A binder for this site on arsenate reductase from Cohnella has to settle against a surface crowded with charge. Lysines and arginines dominate, but acidic residues lie among them, so a side chain that attracts one neighbour may repel the next. The target's loops also offer a small nonpolar patch and some exposed backbone.

Target sequence: MPKKLTVYQYPSCDTCRKAIKTLQAEGHELELIHIKESPPSVKELRKLVADSGLPIGKWFNIAGDAYRSMGLKDRMAQLSDDEKLELLAGNGMLIKRPVVSDGHKATVGYREEELKRAYAE

The starting design is a helical minibinder of 87 residues: QSLKERAIDALVKEFEKLTVKEQEIVLKAILDILADLSKIQIKLRAMGDKAKKEIKAVDMLIDFFEDLYNRLENKHDEAEEKEAAAQ

Computed backbone of the complex, before any changes:
Amino acid sequence: MPKKLTVYQYPSCDTCRKAIKTLQAEGHELELIHIKESPPSVKELRKLVADSGLPIGKWFNIAGDAYRSMGLKDRMAQLSDDEKLELLAGNGMLIKRPVVSDGHKATVGYREEELKRAYAE
Amino acid sequence: QSLKERAIDALVKEFEKLTVKEQEIVLKAILDILADLSKIQIKLRAMGDKAKKEIKAVDMLIDFFEDLYNRLENKHDEAEEKEAAAQ
């Protein structure tokens, strides 16, 4: 059943383009939000992380320049979940892309079969 | 499909043949490569315009390995889930 999905993405992002193509082929209507210009707030991220069922650490783009330049590899173990949320909300380039949500479920990254399955209802 | 996308697709196919443990080793190695490239990038940028070609080349390598890592990490997560489900 087609849904209206929110997609936080970056236009030149490879996984974002693949995810958008997959979701559109499934018939979904997409609201695209630029993750750098309009990152989710702390409140929005708290809900999205909970809806994803993933630990917050899985939400970090650890291969990205922002993660490396901030030295986060050595700091992550000492950060609380709230501190991690503040970091993600403060710099959208830290967030693993794309973020997809229907308001009840959320996913991060591009896994084609997961995207088809998660939003099929 | 670009040359970069074809190269990444081929590397993903080879990565999928690896065990979960071998995949972890590859992912860690790519992060080490990215860290070293970042150090080189910083040194080159401090040299300014006389290193312009080298900066462009390093930027392209960083872009490639970031895209590769993200694609391989997704496949690794899938492999871990399959292994956990089989237990």

Its second and third helices supply most of the interface, meeting the nonpolar patch at target Ile62 and Ala63 and basic target residues such as Lys58, Arg68, Lys96 and Arg111. All structures and binding outcomes described here are computed by a model, not measured. Each variant is built on the best design so far and compared with it, and its substitutions are carried forward only if the prediction improves.

## Variant 1

The substitutions p.Ala35Glu/p.Gln41Arg both fall in helix 2. Binder Ala35 only grazes target Arg68, and Gln41 has no lasting contact with the target. The predicted effect is positive, and both are carried forward.

Glu35 still only grazes Arg68, whereas Arg41 forms a salt bridge with target Asp65, despite lying near the like charge of Arg68. The new bridge is a plausible source of the gain, though neither substitution is tested alone.

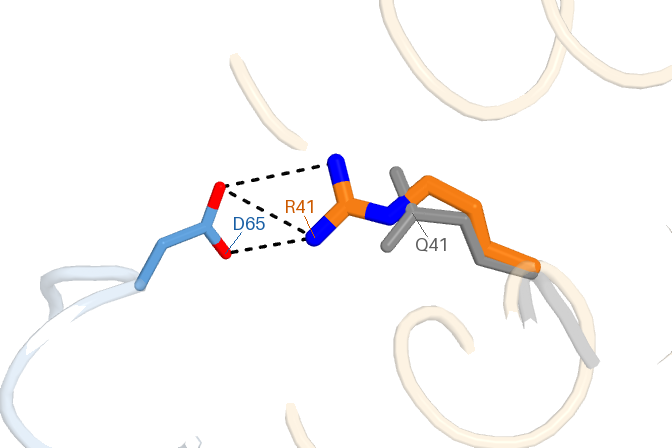
The p.Gln41Arg substitution beside target Asp65, with the old side chain in gray, the new one in orange and the target in blue. Here and below, any dashes link polar atoms that lie close in one sampled model; only those that persist from model to model count as bonds in the text.

## Variant 2

In helix 3, p.Ile62Gln replaces a binder isoleucine that brushes target Asp65 and Arg68. By the model, binding is about as likely as before. Gln62 keeps only a faint contact with Arg68, and binder Arg41 loses both its bridge to Asp65 and its closeness to Arg68. The lost attraction and lost repulsion may offset each other.

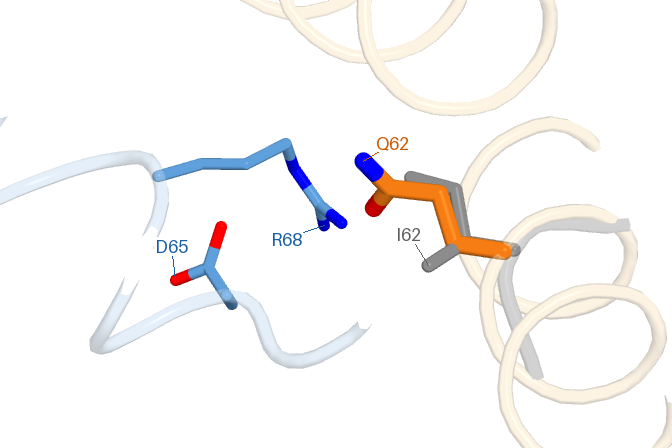
Binder p.Ile62Gln with target Asp65 and Arg68.

## Variant 3

The substitution p.Glu66Val removes a helix 3 acid that rests against target Ala63 and pairs with Arg68, close to the target's acidic Asp65. This variant is less likely to bind, by the model. Val66 scarcely reaches Ala63 or Arg68, which suggests that the lost salt bridge and packing outweigh any relief from repulsion.

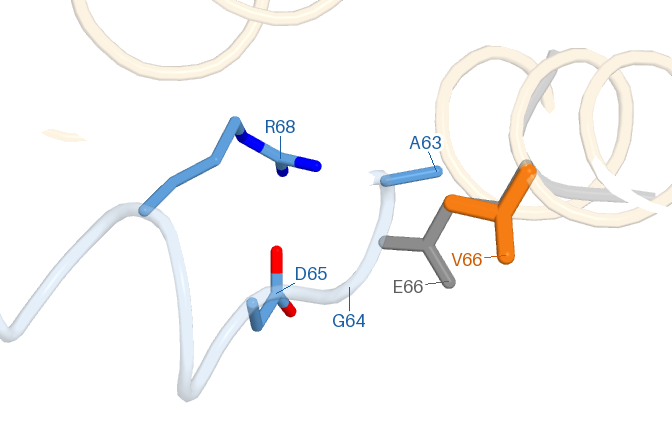
The p.Glu66Val substitution near target Ala63, Gly64, Asp65 and Arg68.

## Variant 4

Two charges leave helix 3 in p.Arg71Gln/p.Asp77Gly. Binder Arg71 bridges to target Asp14 and lies against Thr15 and Lys18, while binder Asp77 pairs with target Lys58. The predicted effect is negative.

Gln71 stays against Thr15 and hydrogen-bonds to Lys18, but both salt bridges disappear, and Gly77 only skims target Arg111. Glycine also tends to destabilize helices, so either substitution could be responsible.

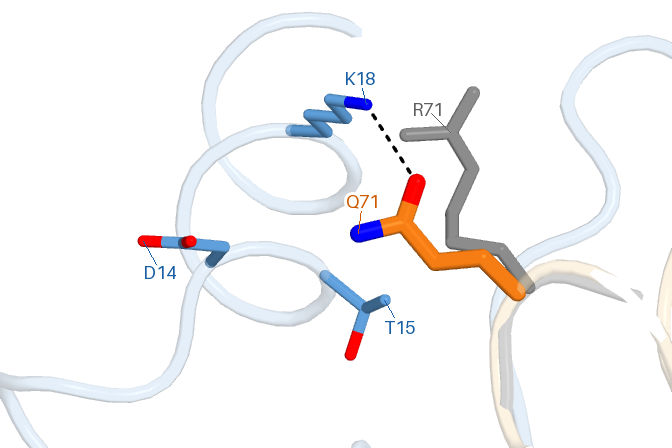
The p.Arg71Gln substitution with target Asp14, Thr15 and Lys18.

## Variant 5

With p.Arg71Asp/p.Asn74Asp, helix 3 gains two acids. Binder Arg71 is the partner of target Asp14, and binder Asn74 sits against target Tyr110 and Arg111, hydrogen-bonding to the Tyr110 backbone. The predicted effect is neutral.

Asp71 trades the Asp14 bridge for one with target Lys18 and a hydrogen bond to Thr15. Asp74 keeps the backbone bond and adds a bridge to target Lys96. A neutral pair can mean two unimportant changes or two that cancel.

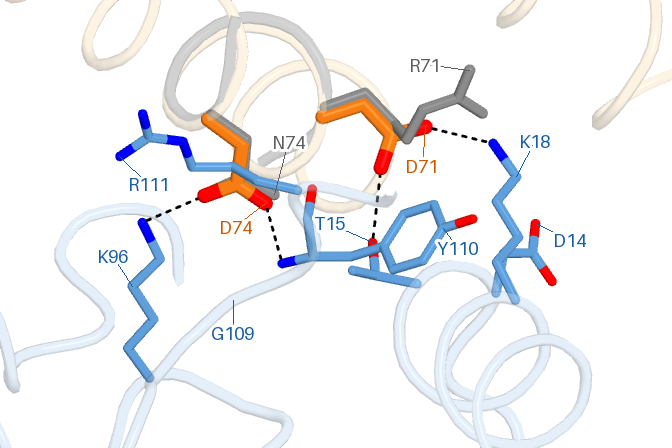
The p.Arg71Asp/p.Asn74Asp pair among target Asp14, Thr15, Lys18, Lys96 and Tyr110.

## Variant 6

The substitution p.Ile42Ser puts a small polar residue in helix 2, where binder Ile42 has no stable target contact. The modelled likelihood of binding hardly moves. Ser42 finds no partner either, which probably explains the indifference.

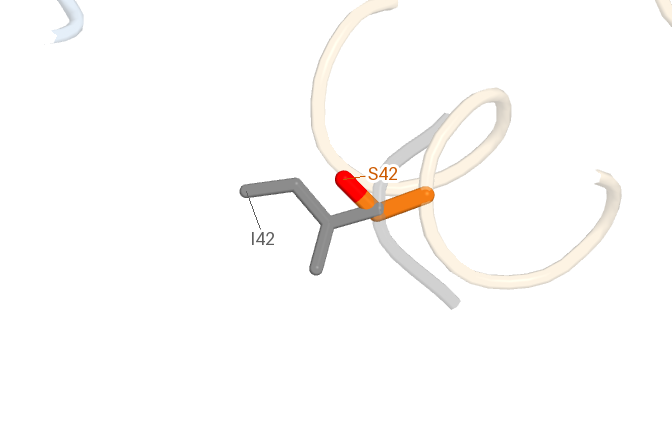
The p.Ile42Ser substitution, with no target residue near enough to draw.

## Variant 7

Aromatic rings enter helix 3 through p.Asn74Trp/p.Asp77Tyr, replacing the residues that bond to the target's Tyr110 backbone and pair with its Lys58. The model finds this variant about as likely to bind as the best design so far.

Trp74 lies against target Leu54, Lys96, Val108 and Arg111, and Tyr77 against target Leu54 and Lys58. Binder Glu73 picks up a bridge to Lys58, while binder Glu5 loses its bridge to target Arg17. Broader packing may roughly repay the lost polar contacts.

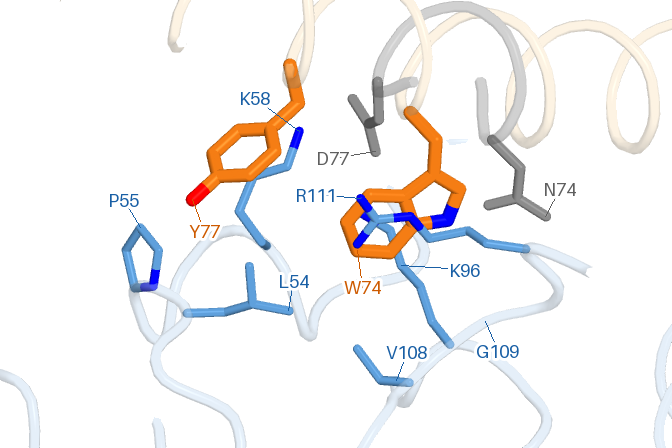
The p.Asn74Trp/p.Asp77Tyr pair with target Leu54, Lys58, Lys96, Val108 and Arg111.

## Variant 8

The pair p.Leu34Met/p.Ile62Tyr spans helices 2 and 3. Binder Leu34 rests on target Ala63 and Arg68, and binder Ile62 lightly touches target Asp65 and Arg68. Binding becomes less likely, by the model.

Tyr62 packs against Asp65 and hydrogen-bonds to Arg68 and the Ala63 backbone, while Met34 keeps only Ala63. Other polar contacts appear, but binder Leu31 leaves target Ile62 and binder Ser38 loses its hydrogen bond to Arg68. Disturbed packing on the nonpolar patch may cost more than the new bonds return.

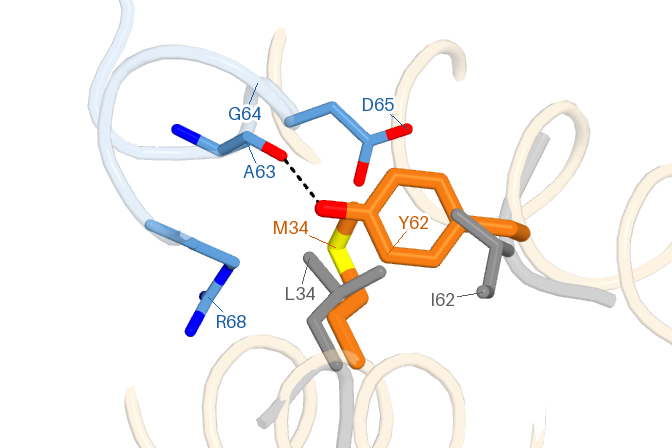
The p.Leu34Met/p.Ile62Tyr pair around target Ala63, Gly64, Asp65 and Arg68.

## Variant 9

In p.Glu35Asp/p.Glu81Trp, the helix 2 glutamate being replaced just reaches target Arg68, and the helix 3 one forms a salt bridge with target Arg111. The pair has a negative predicted effect. Asp35 remains marginal, and Trp81 makes no persistent target contact. Losing the Arg111 bridge is the likelier cause, although it is not isolated.

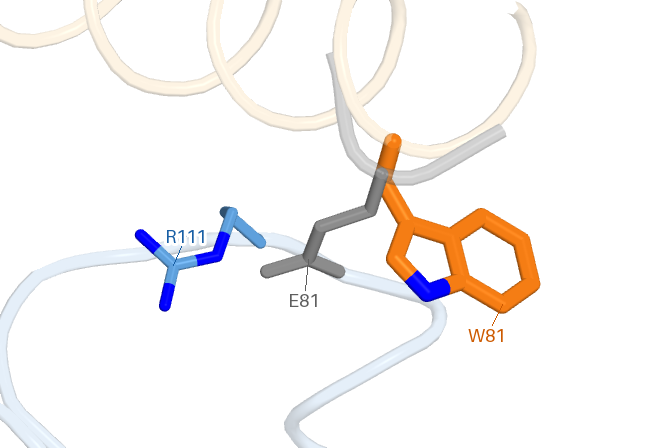
The p.Glu81Trp substitution and target Arg111.

## Variant 10

The single substitution p.Glu78Tyr changes a helix 3 residue that both leans on target Arg111 and pairs with its charge. The model rates the variant less likely to bind. Tyr78 only grazes target Arg111 and Arg117, and binder Asp67 and Arg71 lose contacts with target Asp14. The glutamate may therefore help to seat the whole helix.

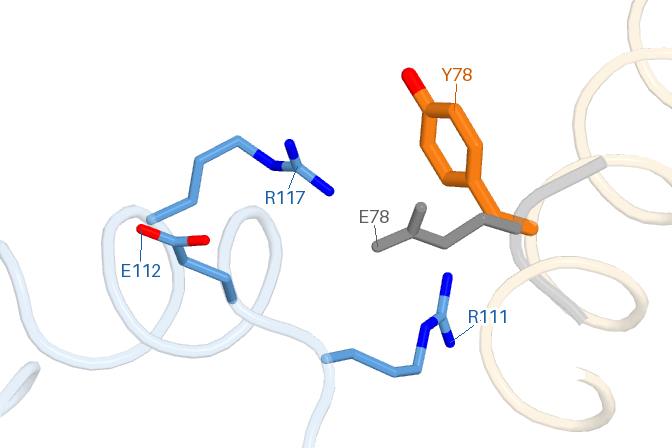
The p.Glu78Tyr substitution near target Arg111, Glu112 and Arg117.

## Variant 11

With p.Asn74Leu, a nonpolar side chain of similar size replaces the binder amide that bonds to the backbone of target Tyr110. The predicted effect is strongly negative. Leu74 fits against target Gly109, Tyr110 and Arg111, but its side chain cannot form a hydrogen bond. It probably covers a polar backbone group while leaving it without a partner.

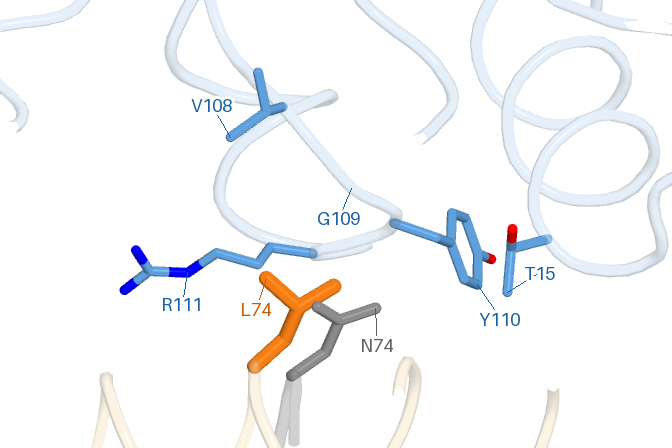
The p.Asn74Leu substitution against target Gly109, Tyr110 and Arg111.

## Variant 12

Here p.Asn74Asp appears alone, changing the amide at the target's Tyr110 backbone to a carboxylate. This variant is more likely to bind, by the model, and becomes the best design so far.

Asp74 keeps the backbone hydrogen bond, packs against target Gly109 and Tyr110, and gains a salt bridge with target Lys96. Binder Asn70 also gains a hydrogen bond to target Asn61. Aspartate seems to preserve the fit while adding a complementary charge. In hindsight, p.Arg71Asp probably cancels this benefit in variant 5.

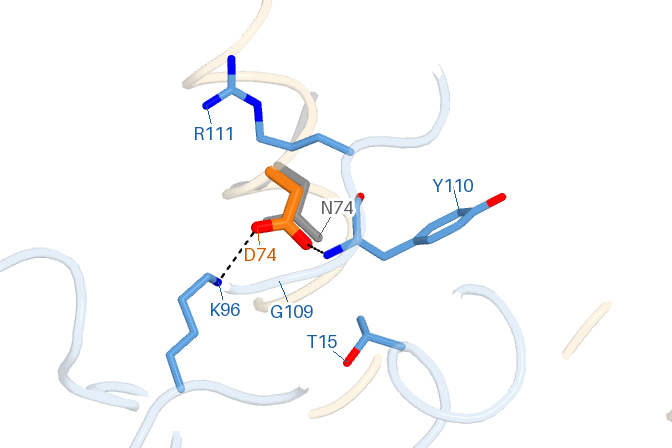
The p.Asn74Asp substitution with target Lys96, Gly109, Tyr110 and Arg111.

## Variant 13

In helix 2, p.Lys39Ala trims a lysine that has no regular partner on the target. The prediction is essentially unchanged. Ala39 also stays out of contact, so removing a positive charge here appears to matter little, even opposite a basic surface.

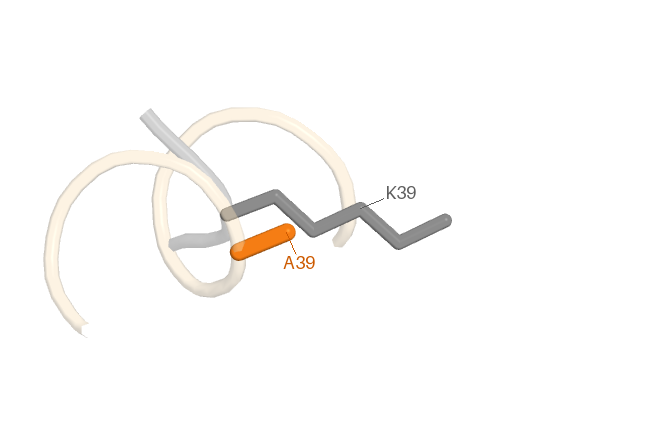
The p.Lys39Ala substitution, with no target residue within drawing range.

## Variant 14

The substitution p.Asp74Phe exchanges the binder's link to target Lys96 and the Tyr110 backbone for an aromatic ring. Its predicted effect is negative. Phe74 retains only packing against Tyr110, and bridges from binder Asp9 to target Lys18 and from binder Arg71 to target Asp14 also vanish.

As with leucine, the missing polar contacts are the likely cause. The tryptophan of variant 7 may escape a net penalty through its wider packing or the accompanying Tyr77.

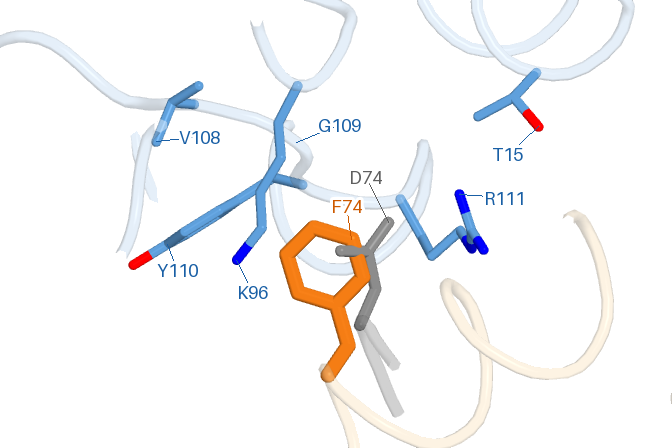
The p.Asp74Phe substitution beside target Lys96, Gly109, Tyr110 and Arg111.

## Variant 15

The conservative pair p.Asp59Glu/p.Leu61Met alters two helix 3 residues that make no sustained contact with the target. The model sees no appreciable change in the likelihood of binding. Neither new side chain engages the target, consistent with both lying outside the interface.

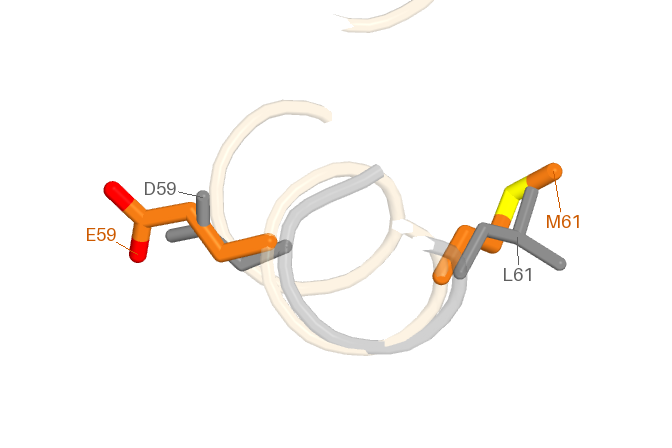
The p.Asp59Glu/p.Leu61Met pair, with no target residue close enough to show.

## Variant 16

In helix 2, p.Leu31Met changes a leucine that covers target Ile62 and Ala63. The predicted effect is neutral, so leucine stays. Met31 covers the same two residues, and binder Glu66 gains a hydrogen bond to the backbone of target Asp65. The patch seems to accept either hydrophobic side chain.

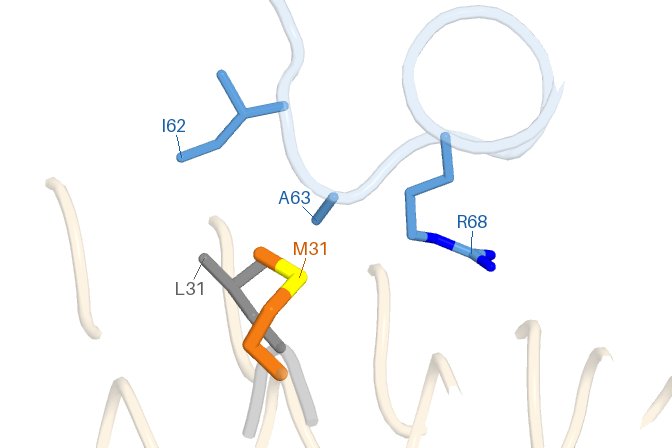
The p.Leu31Met substitution with target Ile62, Ala63 and Arg68.

## Variant 17

The substitution p.Lys21Pro replaces a helix 2 lysine that does not steadily touch the target. By the model, binding is about equally likely, and Pro21 is likewise out of contact. Proline often breaks helices, but it may be tolerated here because it sits near the start of one.

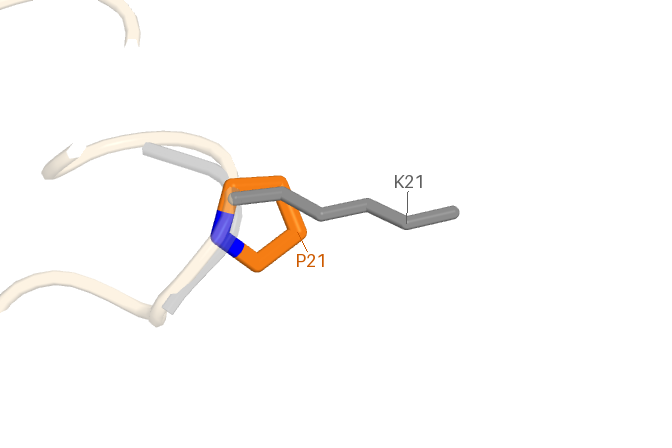
The p.Lys21Pro substitution, too far from the target for any of its residues to be drawn.

## Variant 18

With p.Ile62Met, a flexible, unbranched side chain replaces the binder isoleucine at the fringe of target Asp65 and Arg68. The predicted effect is positive, and the substitution is kept.

Met62 still only brushes those residues. Elsewhere, binder Arg71 gains packing against target Asp14, and binder Ser38 loses its hydrogen bond to target Arg68. These contacts do not clearly explain the gain.

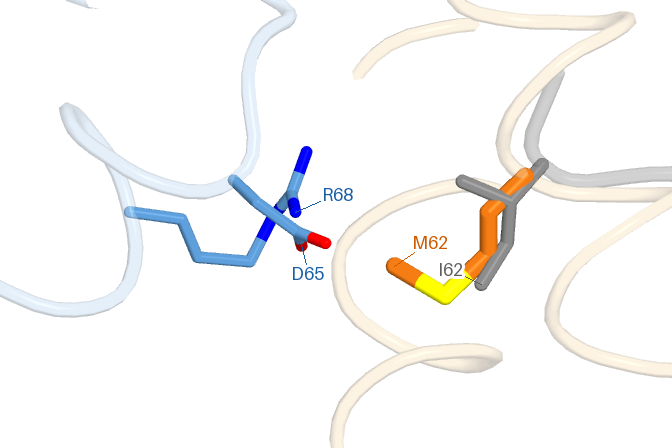
Binder p.Ile62Met beside target Asp65 and Arg68.

## The resulting design

The best design overall is variant 18, which carries p.Ala35Glu/p.Gln41Arg/p.Ile62Met/p.Asn74Asp. By the model, it is far more likely to bind than the starting design, and its interface is predicted with confidence.

Final sequence: QSLKERAIDALVKEFEKLTVKEQEIVLKAILDILEDLSKIRIKLRAMGDKAKKEIKAVDMLMDFFEDLYNRLEDKHDEAEEKEAAAQ

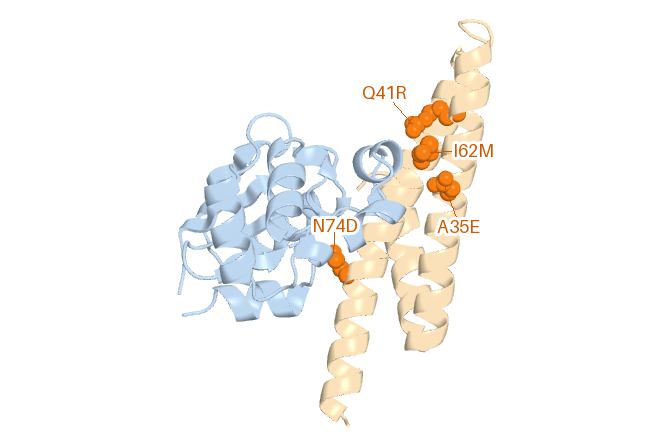
The whole final complex, with the target in pale blue, the binder in pale orange and the side chains that differ from the start as orange spheres.

## What this target wants

The predictions favor an acidic face on helix 3. Binder position 74 does best with aspartate, which reaches both target Lys96 and the Tyr110 backbone. Around it, binder Glu73, Asp77 and Glu81 pair with target Lys96, Lys58 and Arg111, respectively. Glutamate is also favored at binder position 66, which ends up contacting target Asn61 and Arg97, and at 78, although its bridge to Arg111 is absent from the final model.

Opposite the target's acids, the favored design has arginines, with binder Arg41 at Asp65 and binder Arg71 at Asp14. Binder Leu31, Leu34 and Tyr69 give hydrophobic cover to the patch at target Ile62 and Ala63, and methionine is preferred at binder position 62 for reasons that remain unclear.

The predictions argue against leucine or phenylalanine at position 74 and against trading paired acids for uncharged residues that gain little packing. More tentatively, they also disfavor disturbing the nonpolar patch to win extra hydrogen bonds. Substitutions that stay out of contact with the target make little predicted difference.